An antibody Fv against a mycobacterial DNA-binding protein

An arginine on a strand of the target, met by acidic and aromatic side chains of the starting antibody, is the hallmark of this site. The target is a DNA-binding protein from Mycobacterium, possibly just one domain of it. All structures and binding effects described here are computed by a prediction model, not measured at the bench.

Target sequence: MVAVLREVTAAPFANVRVDPAVTMSLLQRAAKDQATLVISYLDAAGVATQRVVAPITLRGGQLVAFDSSSGRLRDFAIHRITSVVSAHDR

Starting Fv: VH: EVQLQESGPSLVKPSQTLSLTCSVTGDSVTSDDWSWIRKFPGNKLEYMGYIFIFGSTYYHPSLKSRISITRDTSKNQHYLQLSSVTTEDTATYYCANERLGYWGEGTLVTVSA VL: DIVLTQSPATLSVTPGDSVSLSCRASQSVSDYLHWYQQKSHESPRLLIKYAATLHSGIPSRFSGSGSGTDFTLSINSVETEDFGMYFCQQDANKPSTFGGGTKLEIK

Structure prediction before any mutation:
């Protein structure tokens, strides 16, 4: 089964895990293109959440991105990102 | 390694404009968000606003008619202006980059006739 | 505005005690909750980001937990330099807000 996610669709994302190398590539491309993504993110309590982000840069295992809900730059631990899709592909 | 230092007057008269400078060393004012936060007597902290990495601003709604946050990239500084001050504006003023945990030492500003 | 309620307002302890400080949000802030220490005549010092991430240079006796509305800062074996004010801050919703603080003082 394909574990790669590239767009927002009706497909169930909860059962698909994204290859870490693909995740890094998608984040780097989104930062270059100033694109908005929806990420699935495990918070500090291990709870799966969804965040709408615009990547700025990656450094030290962290994604620095605009978080749409707060309108601020935030750090996201890349190892806690479990899926990535484009927010504008619908 | 980033250092922030507030400077400006410690005493301002009511109805005047409070003007403060934040000098940043060890990083560029265009590389992140830079914030102003104040602490009132009685330990109440209020987030005043910030200037965003690309130059736009956000202001606390209660201050929006009186506040201006700007920057000068050549001097690596950002500035707070708060107009029409009253004694209720007496506070310690901090500049900060909260995401990275850098805060200035703070400057007490007293508004008194 | 999201109200952050910190309790207790004052906590008196002896060095070596372990303590927990509470911060409760009036609505969910996800994990966008940060903890600061502020000693007399000093600026705030960031301890914990995003509910549980220990900031660089902060001793491991500090830890944070919680998500949503209920958050805890824990200090395992309080040291004399730990006395002072502790604030939580939410940055999930504009405007960003701070709690009223907990004073940690020597018994």
């Amino acid at each position: 089964m394909v574990a790669v996610l590239r767009e927002v669709t009706a497909a169930p994302f909860a059962n698909v895990r994204v290859d870490p190398a693909v995740t890094m590539s998608l984040l780097q491309r989104a930062a270059k293109d100033q694109a908005t993504l929806v990420i699935s993110y495990l918070d500090a309590a291990g709870v799966a959440t969804q965040r709408v982000v615009a990547p700025i840069t990656l450094r030290g295992g962290q994604l620095v991105a605009f978080d749409s809900s707060s309108g601020r730059l935030r750090d996201f631990a890349i190892h806690r990102i479990t899926s990535v899709v484009s927010a504008h592909d619908r | 390694e980033v250092q922030l230092q507030e400077s400006g007057p410690s005493l301002v008269k009511p109805s005047q404009t409070l003007s403060l400078t934040c000098s940043v060393t060890g990083d560029s004012v265009t590389s992140d968000d830079w914030s102003w936060i104040r602490k009132f007597p009685g330990n109440k902290l209020e987030y005043m606003g910030y200037i965003f990495i690309f130059g736009s601003t956000y202001y606390h709604p209660s201050l929006k008619s009186r506040i201006s946050i700007t920057r000068d990239t050549s001097k690596n500084q950002h500035y707070l202006q708060l107009s029409s001050v009253t004694t209720e504006d007496t506070a310690t003023y901090y500049c900060a980059n909260e995401r990275l945990g850098y805060w200035g030492e703070g400057t007490l500003v007293t508004v008194s006739a | 505005d999201i109200v952050l309620t910190q309790s207790p307002a004052t906590l008196s302890v002896t060095p070596g005690d372990s303590v927990s400080l509470s911060c409760r949000a009036s609505q969910s802030v996800s994990d966008y909750l940060h903890w600061y220490q502020q000693k007399s005549h000093e600026s705030p010092r960031l301890l914990i980001k995003y509910a549980a991430t220990l900031h660089s240079g902060i001793p491991s006796r500090f830890s944070g937990s919680g998500s949503g509305t209920d958050f805890t800062l824990s200090i395992n074996s309080v040291e004399t330099e730990d006395f002072g004010m502790y604030f939580c801050q939410q940055d999930a919703n504009k405007p960003s807000t701070f709690g009223g603080g907990t004073k940690l003082e020597i018994k």

H: and L: mark heavy and light chain residues, and unprefixed residues belong to the target. Numbering runs sequentially along each chain, without an antibody scheme. Each trial is compared with the parent, the best design so far.

That arginine, Arg72, starts out in salt bridges with H:Asp33 and H:Glu98. The light chain meets Arg51 and Arg74, H:Arg99 pairs with Asp75, and Val64, Phe66 and Leu73 offer nonpolar surface.

Trial 1, H:F52W in CDR-H2, is predicted to leave binding about the same, so the parent stays. Tryptophan rests against Phe66 just as phenylalanine does, and the larger ring finds no new partner.

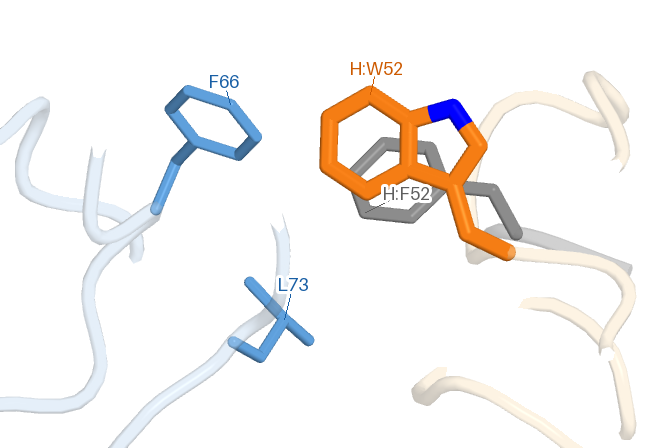
H:F52W with Phe66 and Leu73, showing the old side chain in gray, the new one in orange and target residues in blue. Each close-up shows one of several predicted models, with close polar atoms joined by dashes; the description keeps to bonds found in a majority of the models.

Trial 2 combines H:F54Y, L:Y32A and L:K94Q, and it outperforms the parent in silico and replaces it. In CDR-H2, H:Tyr54 reaches Ile56, where phenylalanine had no steady contact. In CDR-L1, alanine gives up the tyrosine's hydrogen bonds to Arg51 and Asp67 and its packing against Arg74. Position L:94 in CDR-L3 still only grazes Ser70 and Gly71. Nearby, L:Asp31 gains a salt bridge to Arg74 and H:Phe52 reaches Leu73, while L:Tyr50 lets go of Asp75. No single swap can take the credit.

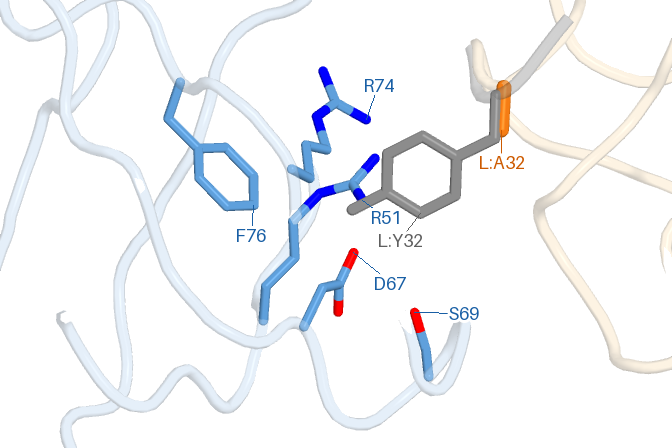
L:Y32A with Arg51, Asp67 and Arg74.

Trial 3 restores the lysine with L:Q94K and is computed to be neutral, so glutamine remains. Either residue only brushes Ser70 and Gly71, which suggests that the previous gain came from one or both of the other swaps.

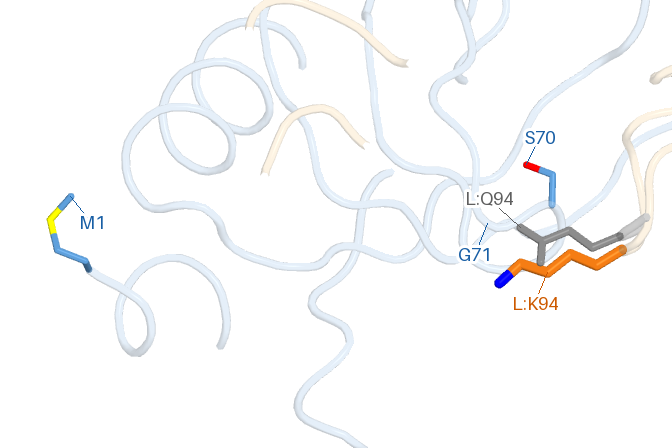
L:Q94K with Ser70 and Gly71.

In trial 4, H:S35D, L:S30P and L:Y50W are predicted to destabilize the complex severely and are discarded. H:Asp35 in CDR-H1 adds a salt bridge to Arg72, and tryptophan in CDR-L2 keeps the tyrosine's contact with Arg74. Proline in CDR-L1, however, loses the serine's hydrogen bond to Arg51, and framework L:Ser67 loses its bond to Asp43. Proline may distort the loop, or the new acid may crowd those already around Arg72; the trial cannot separate these.

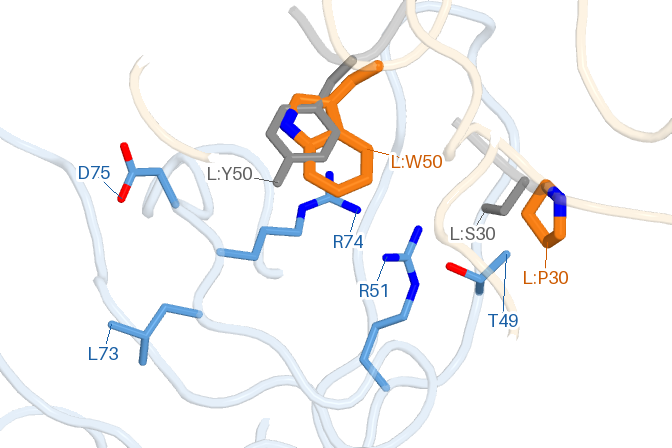
L:Y50W and L:S30P with Arg51, Arg74 and Asp75.

Trial 5, L:A32D, is predicted to boost binding and becomes the parent. Where alanine had no steady partner, aspartate forms salt bridges with both Arg51 and Arg74. A short acid between two arginines apparently gains more than it pays for lying near Asp67. L:Tyr50 also regains contact with Asp75, including its backbone, and L:Asp91 pairs with Arg72.

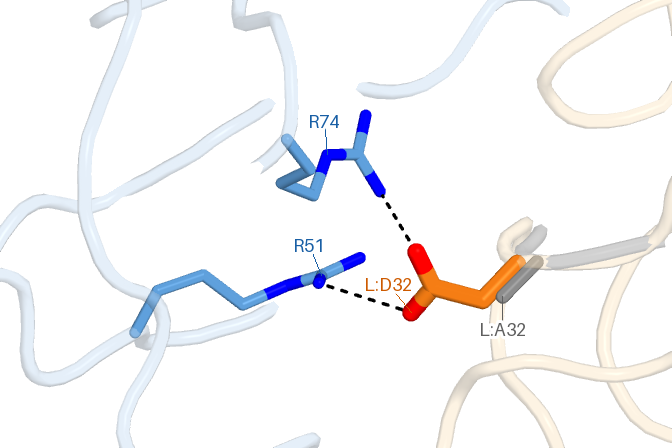
L:A32D with Arg51 and Arg74.

With H:D33Q in CDR-H1, trial 6 performs on a par with the parent in silico and is not kept. Glutamine trades the Arg72 salt bridge for packing against that arginine and preserves the hydrogen bond to the Leu73 backbone. The charge seems dispensable, perhaps because other acids already serve Arg72.

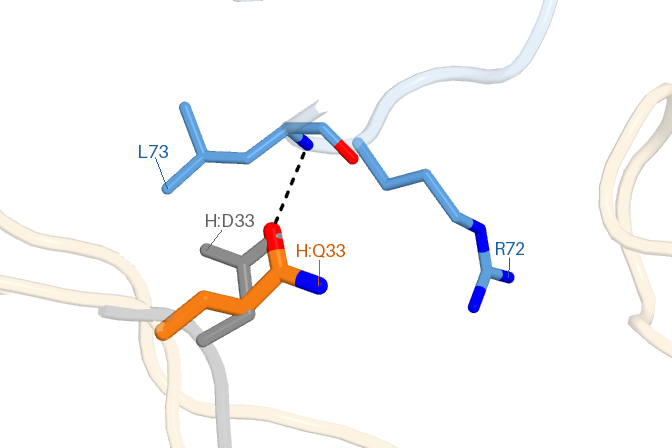
H:D33Q with Arg72 and Leu73.

Trial 7 makes H:D33S, H:F52W and H:Y54R, with no clear change in predicted binding, and the parent stands. Serine loses both the Arg72 salt bridge and the Leu73 backbone bond. Tryptophan still covers Phe66 and Leu73, and H:Arg54 lies against Gln34, leaving Ile56 to H:Ile53. This part of the heavy chain looks adaptable, although opposing effects could be cancelling.

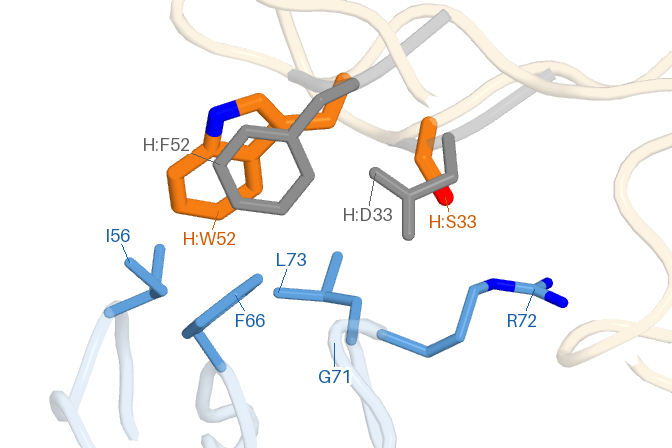
H:F52W and H:D33S with Phe66, Arg72 and Leu73.

The swaps of trial 8, L:D31Y, L:Y50H and L:D91T, are computed to be strongly unfavorable and are dropped. Tyrosine in CDR-L1 lies along Asp43, Val47 and Thr49 but forfeits the salt bridges to Arg51 and Arg74. Histidine hydrogen-bonds to Arg74 but loses Asp75, and threonine in CDR-L3 abandons the Arg72 salt bridge. Stripping acids from so basic a site is a plausible cause, though the histidine may contribute.

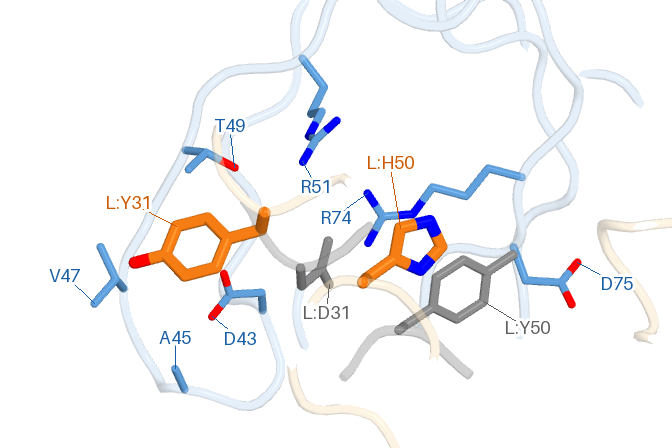
L:D31Y and L:Y50H with Asp43, Arg51, Arg74 and Asp75.

Trial 9, L:D31E, underperforms in silico, so aspartate stays. The longer glutamate keeps Arg74 and reaches Arg80 and the Ala44 backbone, but it loses Arg51 and brings its charge close to Asp43. The salt bridge from L:Asp91 to Arg72 also disappears. Since the charge is unchanged, its placement appears to matter: aspartate has the reach to join Arg51 and Arg74.

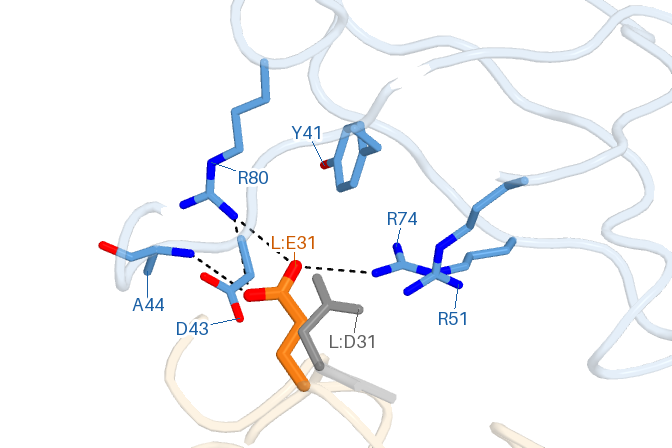
L:D31E with Asp43, Ala44, Arg51, Arg74 and Arg80.

For trial 10, H:F52N, the computed effect is about nil, and the parent is retained. Asparagine exchanges the ring's contacts with Phe66 and Leu73 for a hydrogen bond to the Gly71 backbone, while H:Tyr50 gains one to the Ser70 backbone. These polar contacts may offset the lost nonpolar ones.

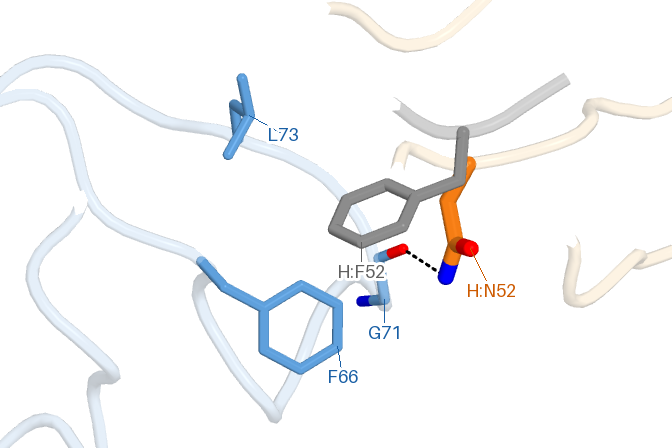
H:F52N with Phe66, Gly71 and Leu73.

Trial 11, L:A92S in CDR-L3, is predicted neither to stabilize nor to destabilize the complex and is set aside. Both small side chains only skim Ser69 and Ser70, and the added hydroxyl finds no steady partner.

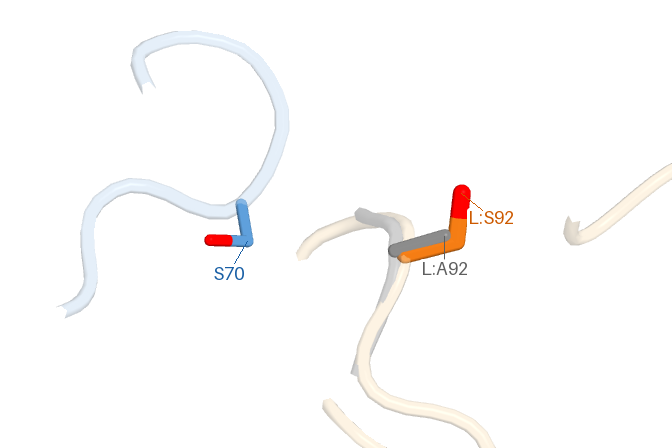
L:A92S with Ser70.

H:Y54W, in trial 12, matches the parent in silico without displacing it. Tryptophan keeps Ile56 and extends to Phe66, while H:Arg99 slips off Val64. Extra aromatic surface brings no evident benefit here.

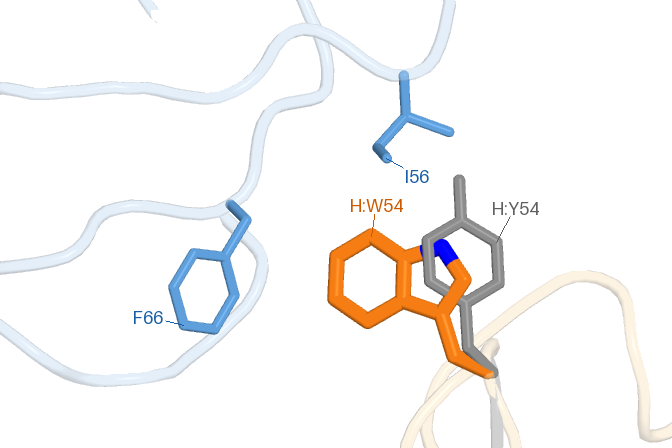
H:Y54W with Ile56 and Phe66.

Trial 13 joins H:S35T, H:F52S and L:Y50N, which are predicted to diminish binding sharply and go no further. Threonine loses the hydrogen bond that H:Ser35 makes to Arg72 in this parent, H:Ser52 hardly reaches Phe66, and L:Asn50 leaves both Arg74 and Asp75. The heavy chain shifts much as it did with the tolerated H:F52N, so suspicion falls more on the other two swaps, though neither is isolated.

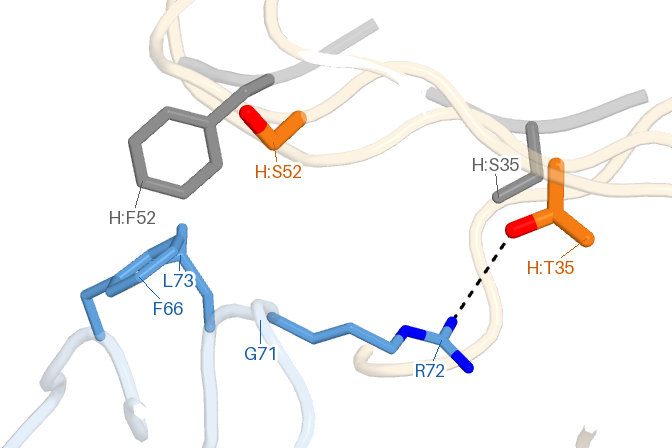
H:F52S and H:S35T with Phe66, Gly71, Arg72 and Leu73.

In trial 14, H:D33V, L:D32T and L:D91N underperform by a wide margin in silico, leaving the parent in place. Valine keeps only the packing against Leu73. Threonine replaces the salt bridges to Arg51 and Arg74 with a hydrogen bond to Arg74, and asparagine likewise reduces an Arg72 salt bridge to a hydrogen bond. Earlier designs tolerated losing the charge at H:33, so the light chain acids, or the combined loss, are the likelier cause.

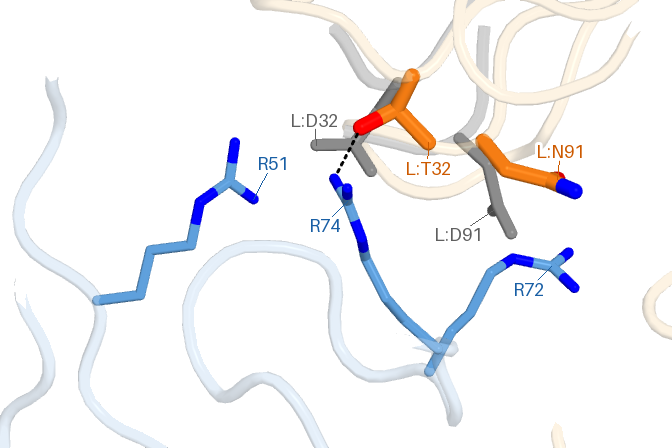
L:D32T and L:D91N with Arg51, Arg72 and Arg74.

Trial 15, L:P95Q in CDR-L3, is predicted to stabilize the complex and is carried forward. Neither residue has a steady target contact, so direct contacts do not explain the gain. Removing proline may let the loop settle differently: the L:Ala92 backbone now hydrogen-bonds to Ser69, while L:Gln94 releases the Ser70 backbone. At Arg72, packing by H:Asp33 and H:Phe52 replaces the H:Asp33 salt bridge.

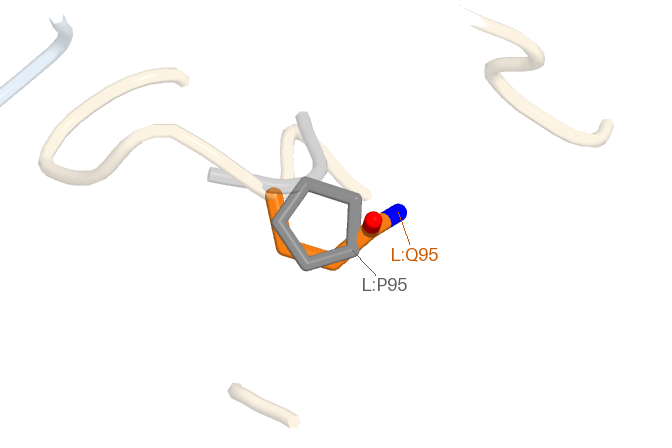
L:P95Q, with no target residue close enough to draw.

This design is the best overall. It carries H:F54Y, L:Y32D, L:K94Q and L:P95Q, far outperforms the start in silico, and has a confidently predicted interface.

Final Fv: VH: EVQLQESGPSLVKPSQTLSLTCSVTGDSVTSDDWSWIRKFPGNKLEYMGYIFIYGSTYYHPSLKSRISITRDTSKNQHYLQLSSVTTEDTATYYCANERLGYWGEGTLVTVSA VL: DIVLTQSPATLSVTPGDSVSLSCRASQSVSDDLHWYQQKSHESPRLLIKYAATLHSGIPSRFSGSGSGTDFTLSINSVETEDFGMYFCQQDANQQSTFGGGTKLEIK

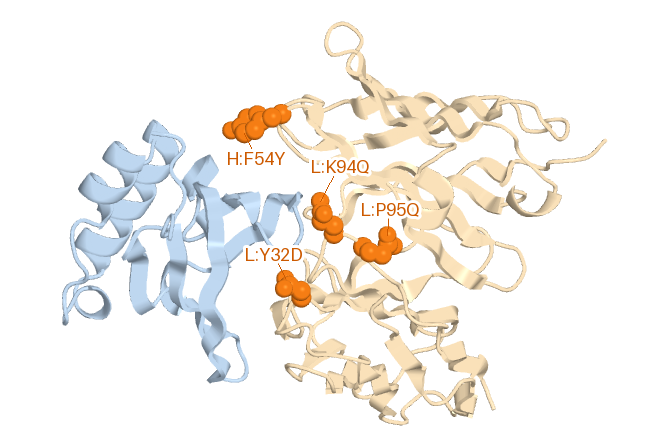
The whole final complex, with the target in pale blue, the binder in pale orange and side chains that differ from the start as orange spheres.

The predictions favor a binder that answers the target's arginines with well-placed acids. Arg51 and Arg74 are best served by short aspartates at L:31 and L:32. Arg72 takes salt bridges from H:Glu98 and L:Asp91 and hydrogen bonds from H:Ser35 and H:Tyr47. Asp75 is met by the basic H:Arg99, which is never varied, and by L:Tyr50. Position H:52 accepts an aromatic ring or asparagine, and H:33, H:54, L:92 and L:94 also allow some latitude. At L:95, glutamine is favored over proline.

The changes to avoid are lengthening L:Asp31 and neutralizing several of the acids together. Replacing L:Tyr50 or H:Ser35, or putting proline at L:30, also calls for caution, although those swaps are predicted to diminish binding only as parts of combinations and are never tried alone.